The binder, a 126-residue nanobody, covered a surface of helices, strands and adjoining loops on the 50S ribosomal protein L7ae-like protein from Clostridia, where aliphatic side chains lay among charged and polar ones. All structures and binding outcomes described here were computed, and none was measured.

The target sequence, possibly one domain of the protein, was: MLFYNSLQRRVLMKLEELAKVQITVGTKSLMRRLNADEVQEVFLADDADLYLKQKVTTLCDERNVPVNKVRSMQELGQACGVKVDTAAVGVLK

The starting binder sequence was: QVQLQESGGGLVAAGGSLRLSCAASGNSISDYLLGWYRQAPGKERELVASINIFDVTRYADSVKGRFTISRDNAKNTVYLAMASLKPEDTAVYYCAAEGPVYRVFFLKPVETADYWGQGTQVTVSS

The predicted pose of the binder on its target:
Amino acid sequence: MLFYNSLQRRVLMKLEELAKVQITVGTKSLMRRLNADEVQEVFLADDADLYLKQKVTTLCDERNVPVNKVRSMQELGQACGVKVDTAAVGVLK
Amino acid sequence: QVQLQESGGGLVAAGGSLRLSCAASGNSISDYLLGWYRQAPGKERELVASINIFDVTRYADSVKGRFTISRDNAKNTVYLAMASLKPEDTAVYYCAAEGPVYRVFFLKPVETADYWGQGTQVTVSS
């Protein structure tokens, strides 16, 4: 039988897989898409502003959307193929 | 596997302060949801404070402005600073951890955490 407890602990996507999926970049777009139930998973940079991290993690918790911690905004931006530091990315459904 | 050990409980006069510590062993706490629950005699265990892997905190309404949760990943320890204590804060306080986290950012008001300490008694006298 499938893994009743493991469904709650499903492994998050790897950062390098972001190039293969539809994403939204930036906090404003992410928050809108989260409220519209269009987001499957979030990547959030640990060095982002605490207020921003509070807003994103609170909404993700309310929407039961998993969040993957990324070491830095620079790393997240590079993974998304953008040339600017990026605080938050949503993987779209 | 994480083992949790609380300390710092005791008897304190109303209006006083107390700092609880929860030392973790077995694994680093950096990717765990952490929190403090309390249980007064005859009552259900309730979530008092939680801190997620991004250091974002939440508090029960009854303790907001008086209690502060924090953690020190280098010491593998989570803390609860309690100020302006009231007799209603009298309870056994439990350190709890869930993780490494996948979907849940905050510990839930109901008991869902994977790991628990044995508890430390806080008694606030009038």

Numbering ran sequentially along each chain rather than by an antibody scheme. In the binder's CDR2, Phe54 initially sat against target Leu44, Asp46, Lys53, Thr57, Val67 and Lys69, and Asn52 hydrogen-bonded to target Thr57. Binder Asp31 and Arg58 formed salt bridges with target Lys69 and Asp61, respectively, while CDR3 reached target residues including Arg9, Arg10 and Pro66.

In step 1, introducing Phe54Trp in CDR2 and Val104Tyr in CDR3 was predicted to lower binding. Phe54 had been surrounded by target side chains, whereas Val104 had only grazed target Asp61. The variant could not be placed reliably. The indole may have been too bulky, but the two replacements were not separated.

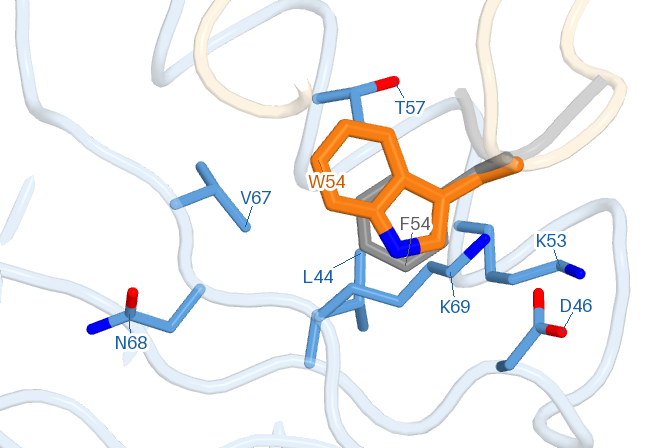
Phe54Trp is shown near target Leu44, Lys53 and Val67, with the old side chain gray, the new one orange and target residues blue. The close-ups each come from a single predicted structure, whose polar contacts are dashed; the text goes by what most predictions agree on, which may be fewer bonds.

Step 2, Val56Tyr in CDR2, was expected to come out behind the running best, still the starting design. Valine had rested on the target helix at Lys53 and Gln54. Tyrosine gave no dependable pose, suggesting that a large ring fitted poorly there.

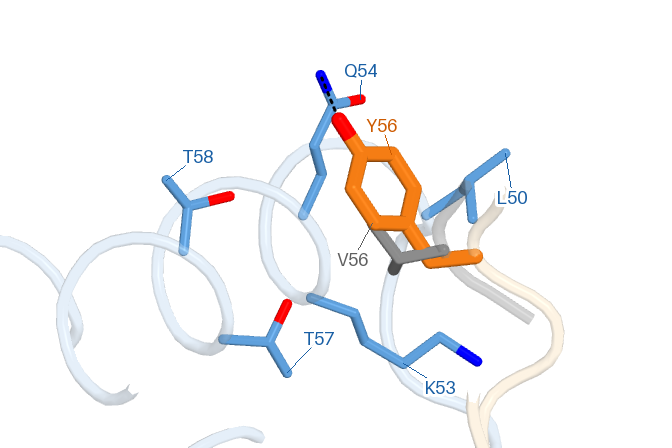
Val56Tyr is shown with target Leu50, Lys53, Gln54 and Thr57.

For the Val56Gln variant in step 3, predicted affinity declined. The complex became uncertain, so no new contacts could be assigned. A flexible, polar side chain was perhaps a poor substitute for compact valine against the helix.

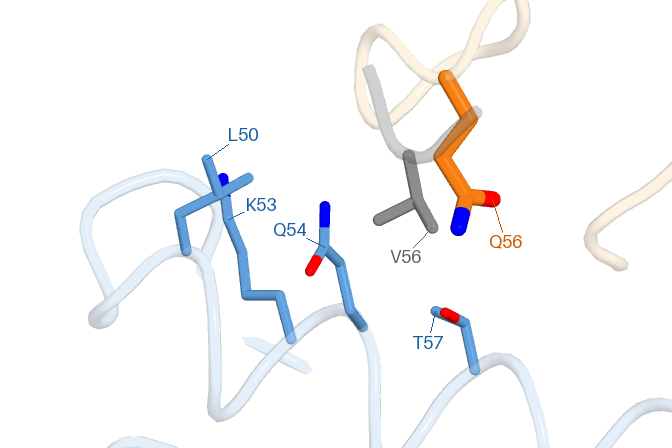
Val56Gln is shown beside target Lys53 and Gln54.

Step 4 compared Val104Thr with the running best, and its modelled binding was judged better. Valine's marginal contact with target Asp61 gave way to an equally faint one with target Tyr4. A hydroxyl may have suited this lightly engaged position better than a methyl group. Thr104 was carried forward.

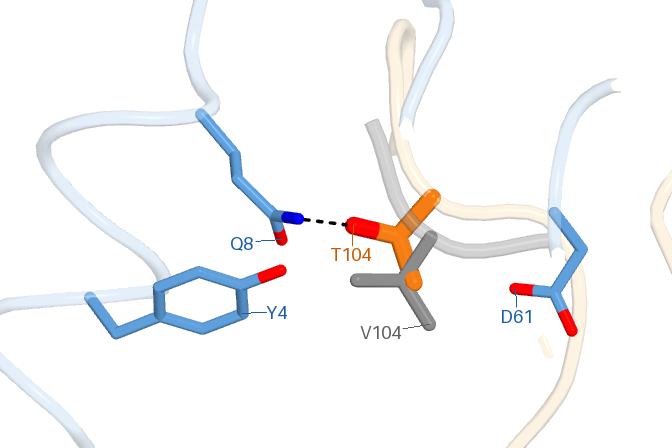
Val104Thr is shown with target Tyr4, Gln8 and Asp61.

Introducing Val56His in step 5 was predicted to lower binding sharply. Where valine had fitted against target Lys53 and Gln54, histidine left no credible arrangement. Like tyrosine and glutamine, it was larger and more polar than valine, and either property could have been responsible.

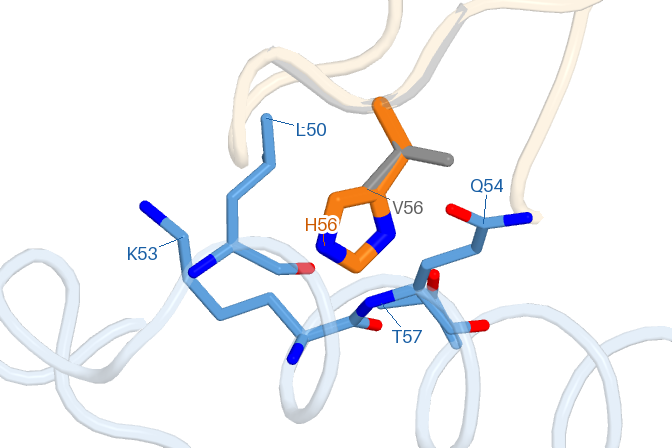
Val56His is shown laid onto the earlier design's pose, near target Lys53 and Gln54.

Step 6, Glu98Arg in CDR3, was expected to finish ahead of the running best. Glutamate had just brushed target Asn5, and arginine made no lasting target contact, so the contacts did not explain the gain. Arg98 was kept.

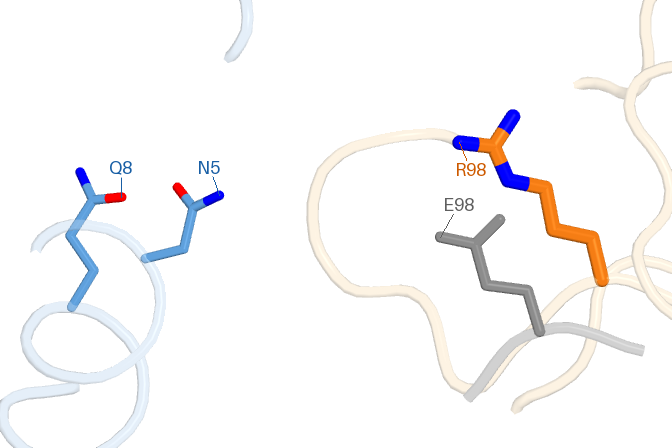
Glu98Arg is shown with target Asn5 and Gln8.

For Arg103Tyr in CDR3, step 7, computed affinity fell. Arginine had hydrogen-bonded to the backbone of target Asn64 and lain against Pro66. In a shifted pose, tyrosine bonded to the backbone of target Tyr4 and Leu7 and touched Leu7, Gln8 and Pro66. Binder Arg58 gained a salt bridge to target Asp61, but backbone hydrogen bonds from binder Ile53 to target Lys69 and from binder Tyr102 to target Val67 disappeared, as did the packing of binder Phe105 against target Thr57. These losses apparently outweighed the new contacts.

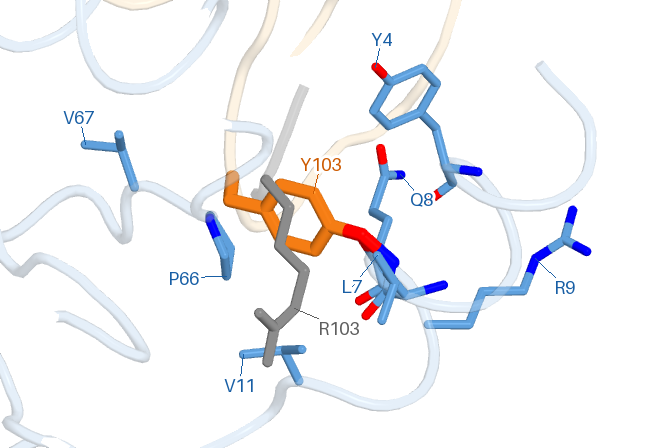
Arg103Tyr is shown with the old binder laid onto the new pose, near target Tyr4, Leu7, Gln8 and Pro66.

Step 8 set Gly99Leu in CDR3 against the running best, and its predicted binding was worse. Neither residue engaged the target steadily. Binder Arg103, Phe105 and Phe106 gained contacts with target Val65, Pro66 and Thr57, respectively, but Tyr102 lost its backbone bond to target Val67 and Phe105 left Thr57. Glycine may have allowed a loop shape that leucine disfavored.

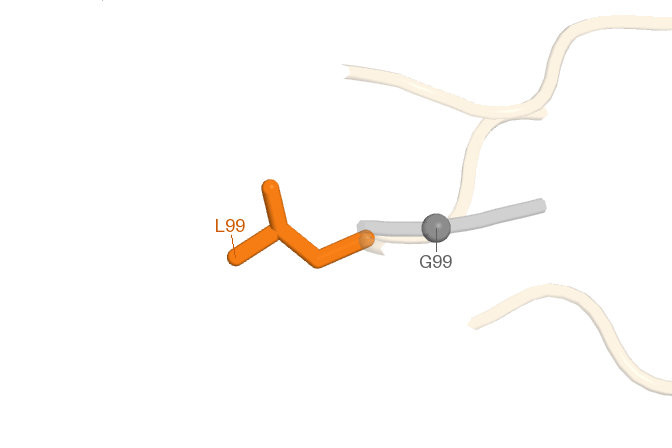
Gly99Leu is shown with no target residue close enough to be drawn.

In step 9, introducing Pro100Val in CDR3 was predicted to weaken binding. Position 100 had no persistent target contact in either design. Binder Ile53 exchanged its hydrogen bond to target Lys69 for packing, and Tyr102 and Phe105 lost the same contacts as in step 8. The proline ring plausibly helped to hold the loop in position.

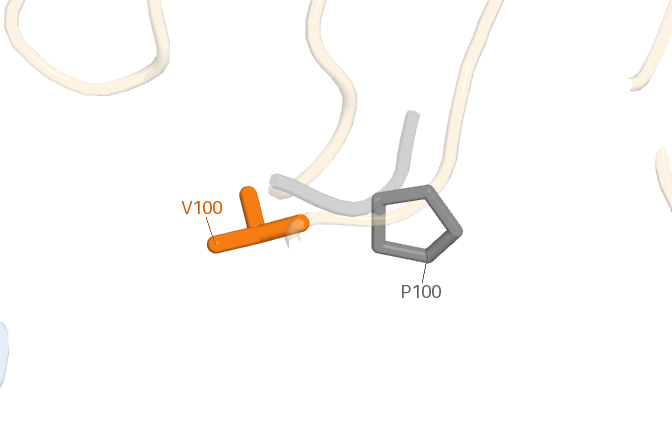
Pro100Val is shown without target residues, none being within drawing range.

Step 10, Phe54Leu, was expected to fall far behind the running best. Phenylalanine had spanned the target's strand residues Leu44 and Val67 and helix residues Lys53 and Thr57, with a backbone hydrogen bond to Lys53. Leucine yielded no trustworthy pose, implying that hydrophobicity without the broad, flat ring was insufficient.

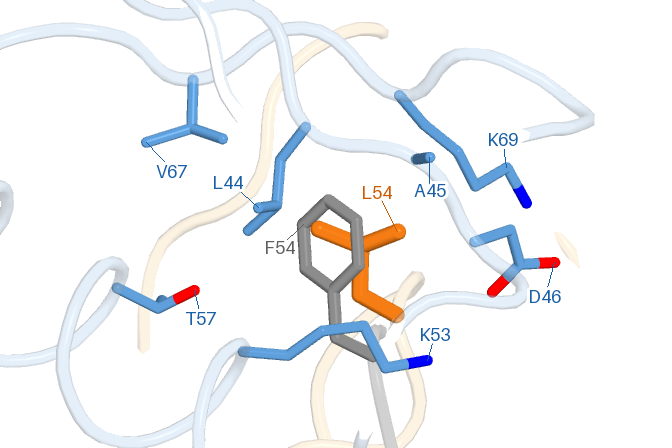
Phe54Leu is shown among target Leu44, Asp46, Lys53, Thr57 and Val67.

For the CDR3 pair Val101Arg and Phe105Met in step 11, predicted affinity improved. Position 101 made no steady contact before or after. Methionine preserved phenylalanine's packing against target Thr57, Asp61 and Val67 and its backbone hydrogen bond to Asp61. Binder Ile53 gained packing against target Lys69, and binder Phe106 moved from target Thr58 to Thr57. A flexible side chain may have let its neighbors settle, although neither replacement could be credited alone. Both were carried forward.

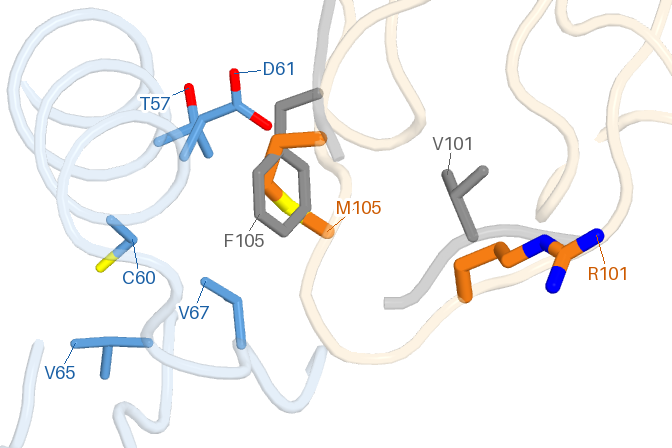
Phe105Met and Val101Arg are shown with target Thr57, Asp61 and Val67.

Step 12 compared Phe54Tyr with the running best, and its modelled binding was judged far worse. Tyrosine kept the ring's packing partners and hydrogen-bonded to the backbone of target Leu44. However, the backbone bond to target Lys53 was lost, along with that between binder Tyr102 and target Val67. Accommodating the hydroxyl probably cost more than its new bond returned.

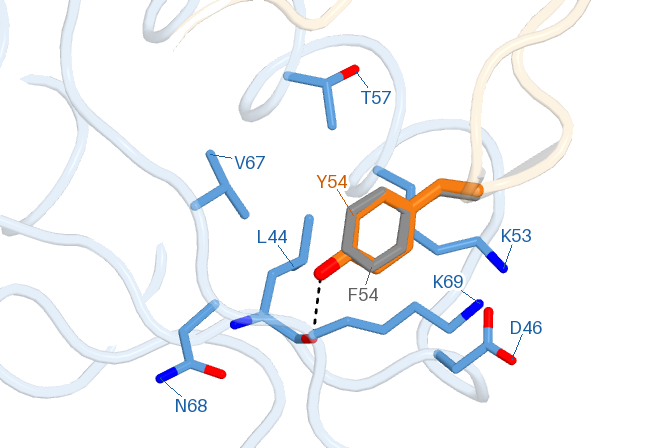
Phe54Tyr is shown among target Leu44, Lys53, Val67 and Lys69.

Introducing Asp55Arg in CDR2 and Tyr102Arg in CDR3 in step 13 was predicted to leave binding about the same. Asp55 had skimmed target Leu50, whereas Arg55 formed a salt bridge with target Asp46 but approached the positive Lys53, so attraction and repulsion may have cancelled. Arg102 retained the backbone bond to target Val67 and the contact with Leu12, while trading Val11 for Pro66. Neither replacement was kept.

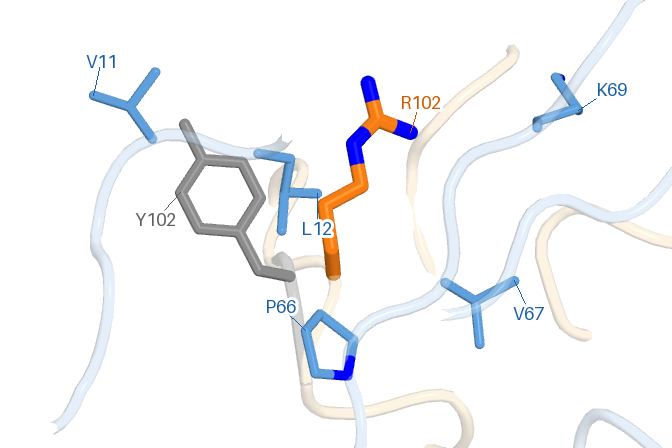
Tyr102Arg is shown with target Val11, Leu12, Pro66 and Val67.

Step 14, Thr104Gly, was expected to come out ahead of the running best. Both residues scarcely reached target Asp61. Neighboring binder Arg103 gained packing and a backbone-to-backbone hydrogen bond with target Gln8, while Tyr102 lost its bond to target Val67. Glycine's freedom may have permitted this rearrangement, and it was retained.

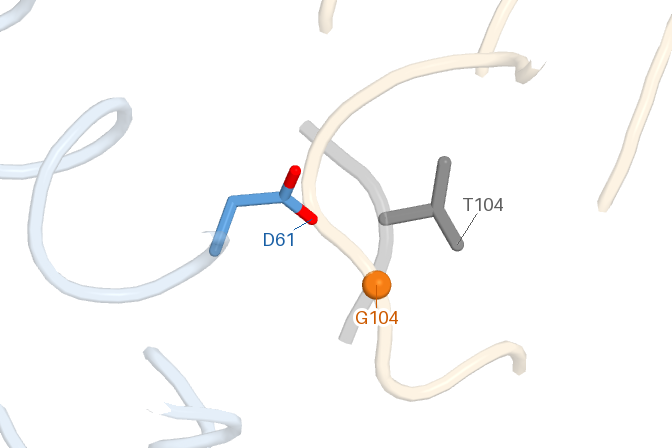
Thr104Gly is shown beside target Asp61.

For Tyr102Arg alone in step 15, computed affinity held steady. Tyrosine now lay against target Gln8, whereas arginine found no stable partner, and binder Ile53 lost its packing against target Lys69. The side chain at position 102 therefore seemed to contribute little. The running best kept tyrosine.

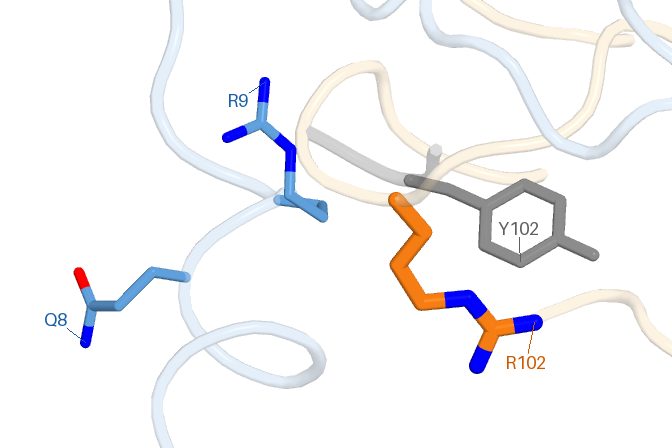
Tyr102Arg is shown with target Gln8 and Arg9.

Step 16 weighed Asp31Glu in CDR1 together with Val56Ile against the running best, and predicted binding was far worse. Glutamate maintained the salt bridge to target Lys69, and isoleucine added target Leu50 to valine's contacts. Yet target Lys69 lost both a backbone hydrogen bond with binder Ser30 and packing with binder Ile53. Either longer side chain could have displaced the loops, and both replacements were dropped.

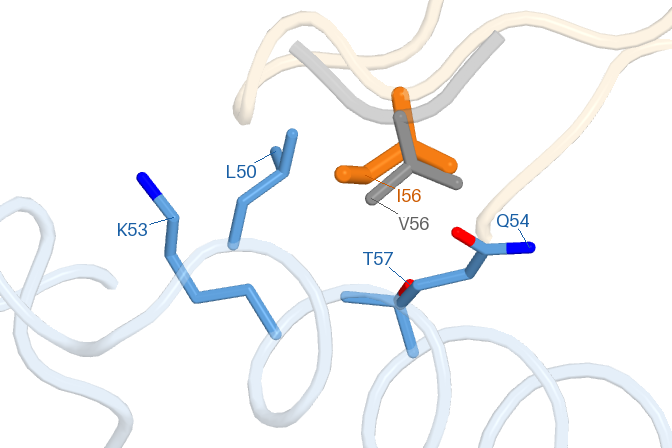
Val56Ile is shown with target Leu50, Lys53 and Gln54.

The best design overall came from step 14 and differed from the start by Glu98Arg, Val101Arg, Val104Gly and Phe105Met. Its predicted binding was far better than that of the starting design, and its interface was modelled with confidence.

Its sequence was: QVQLQESGGGLVAAGGSLRLSCAASGNSISDYLLGWYRQAPGKERELVASINIFDVTRYADSVKGRFTISRDNAKNTVYLAMASLKPEDTAVYYCAARGPRYRGMFLKPVETADYWGQGTQVTVSS

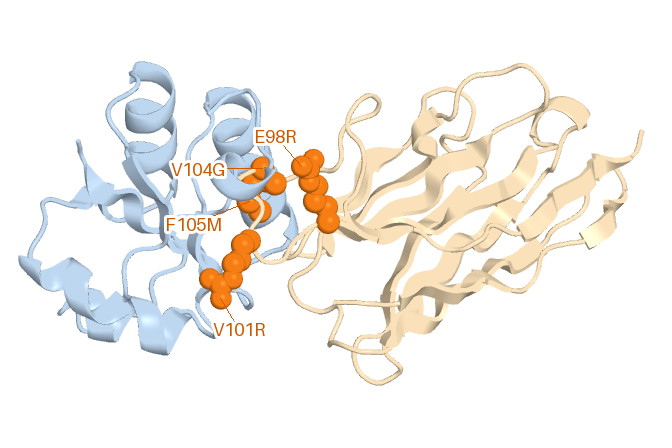
The final complex is shown with the target pale blue, the binder pale orange and side chains that differ from the start as orange spheres.

The predictions favored a CDR2 with phenylalanine at position 54, between the target's strands and helix, and compact valine at 56, against target Lys53 and Gln54. Every variant altering either fared worse, although tryptophan at 54 and isoleucine at 56 were tried only alongside other replacements. Around this core, binder Ser30, Asp31 and Ile53 held target Lys69, and binder Asn52 bonded to target Thr57.

In CDR3, the favored design placed hydrophobic Met105 and Phe106 against target Thr57 and Asp61, paired binder Lys108 with that aspartate, and made backbone hydrogen bonds to target Gln8 and Arg10. The predictions preferred arginine at binder positions 98 and 103, glycine at 99 and 104, and proline at 100, and accepted tyrosine or arginine at 102. They argued against resizing or adding polarity to positions 54 and 56, and against treating an added contact as a gain when it came with losses elsewhere in the interface.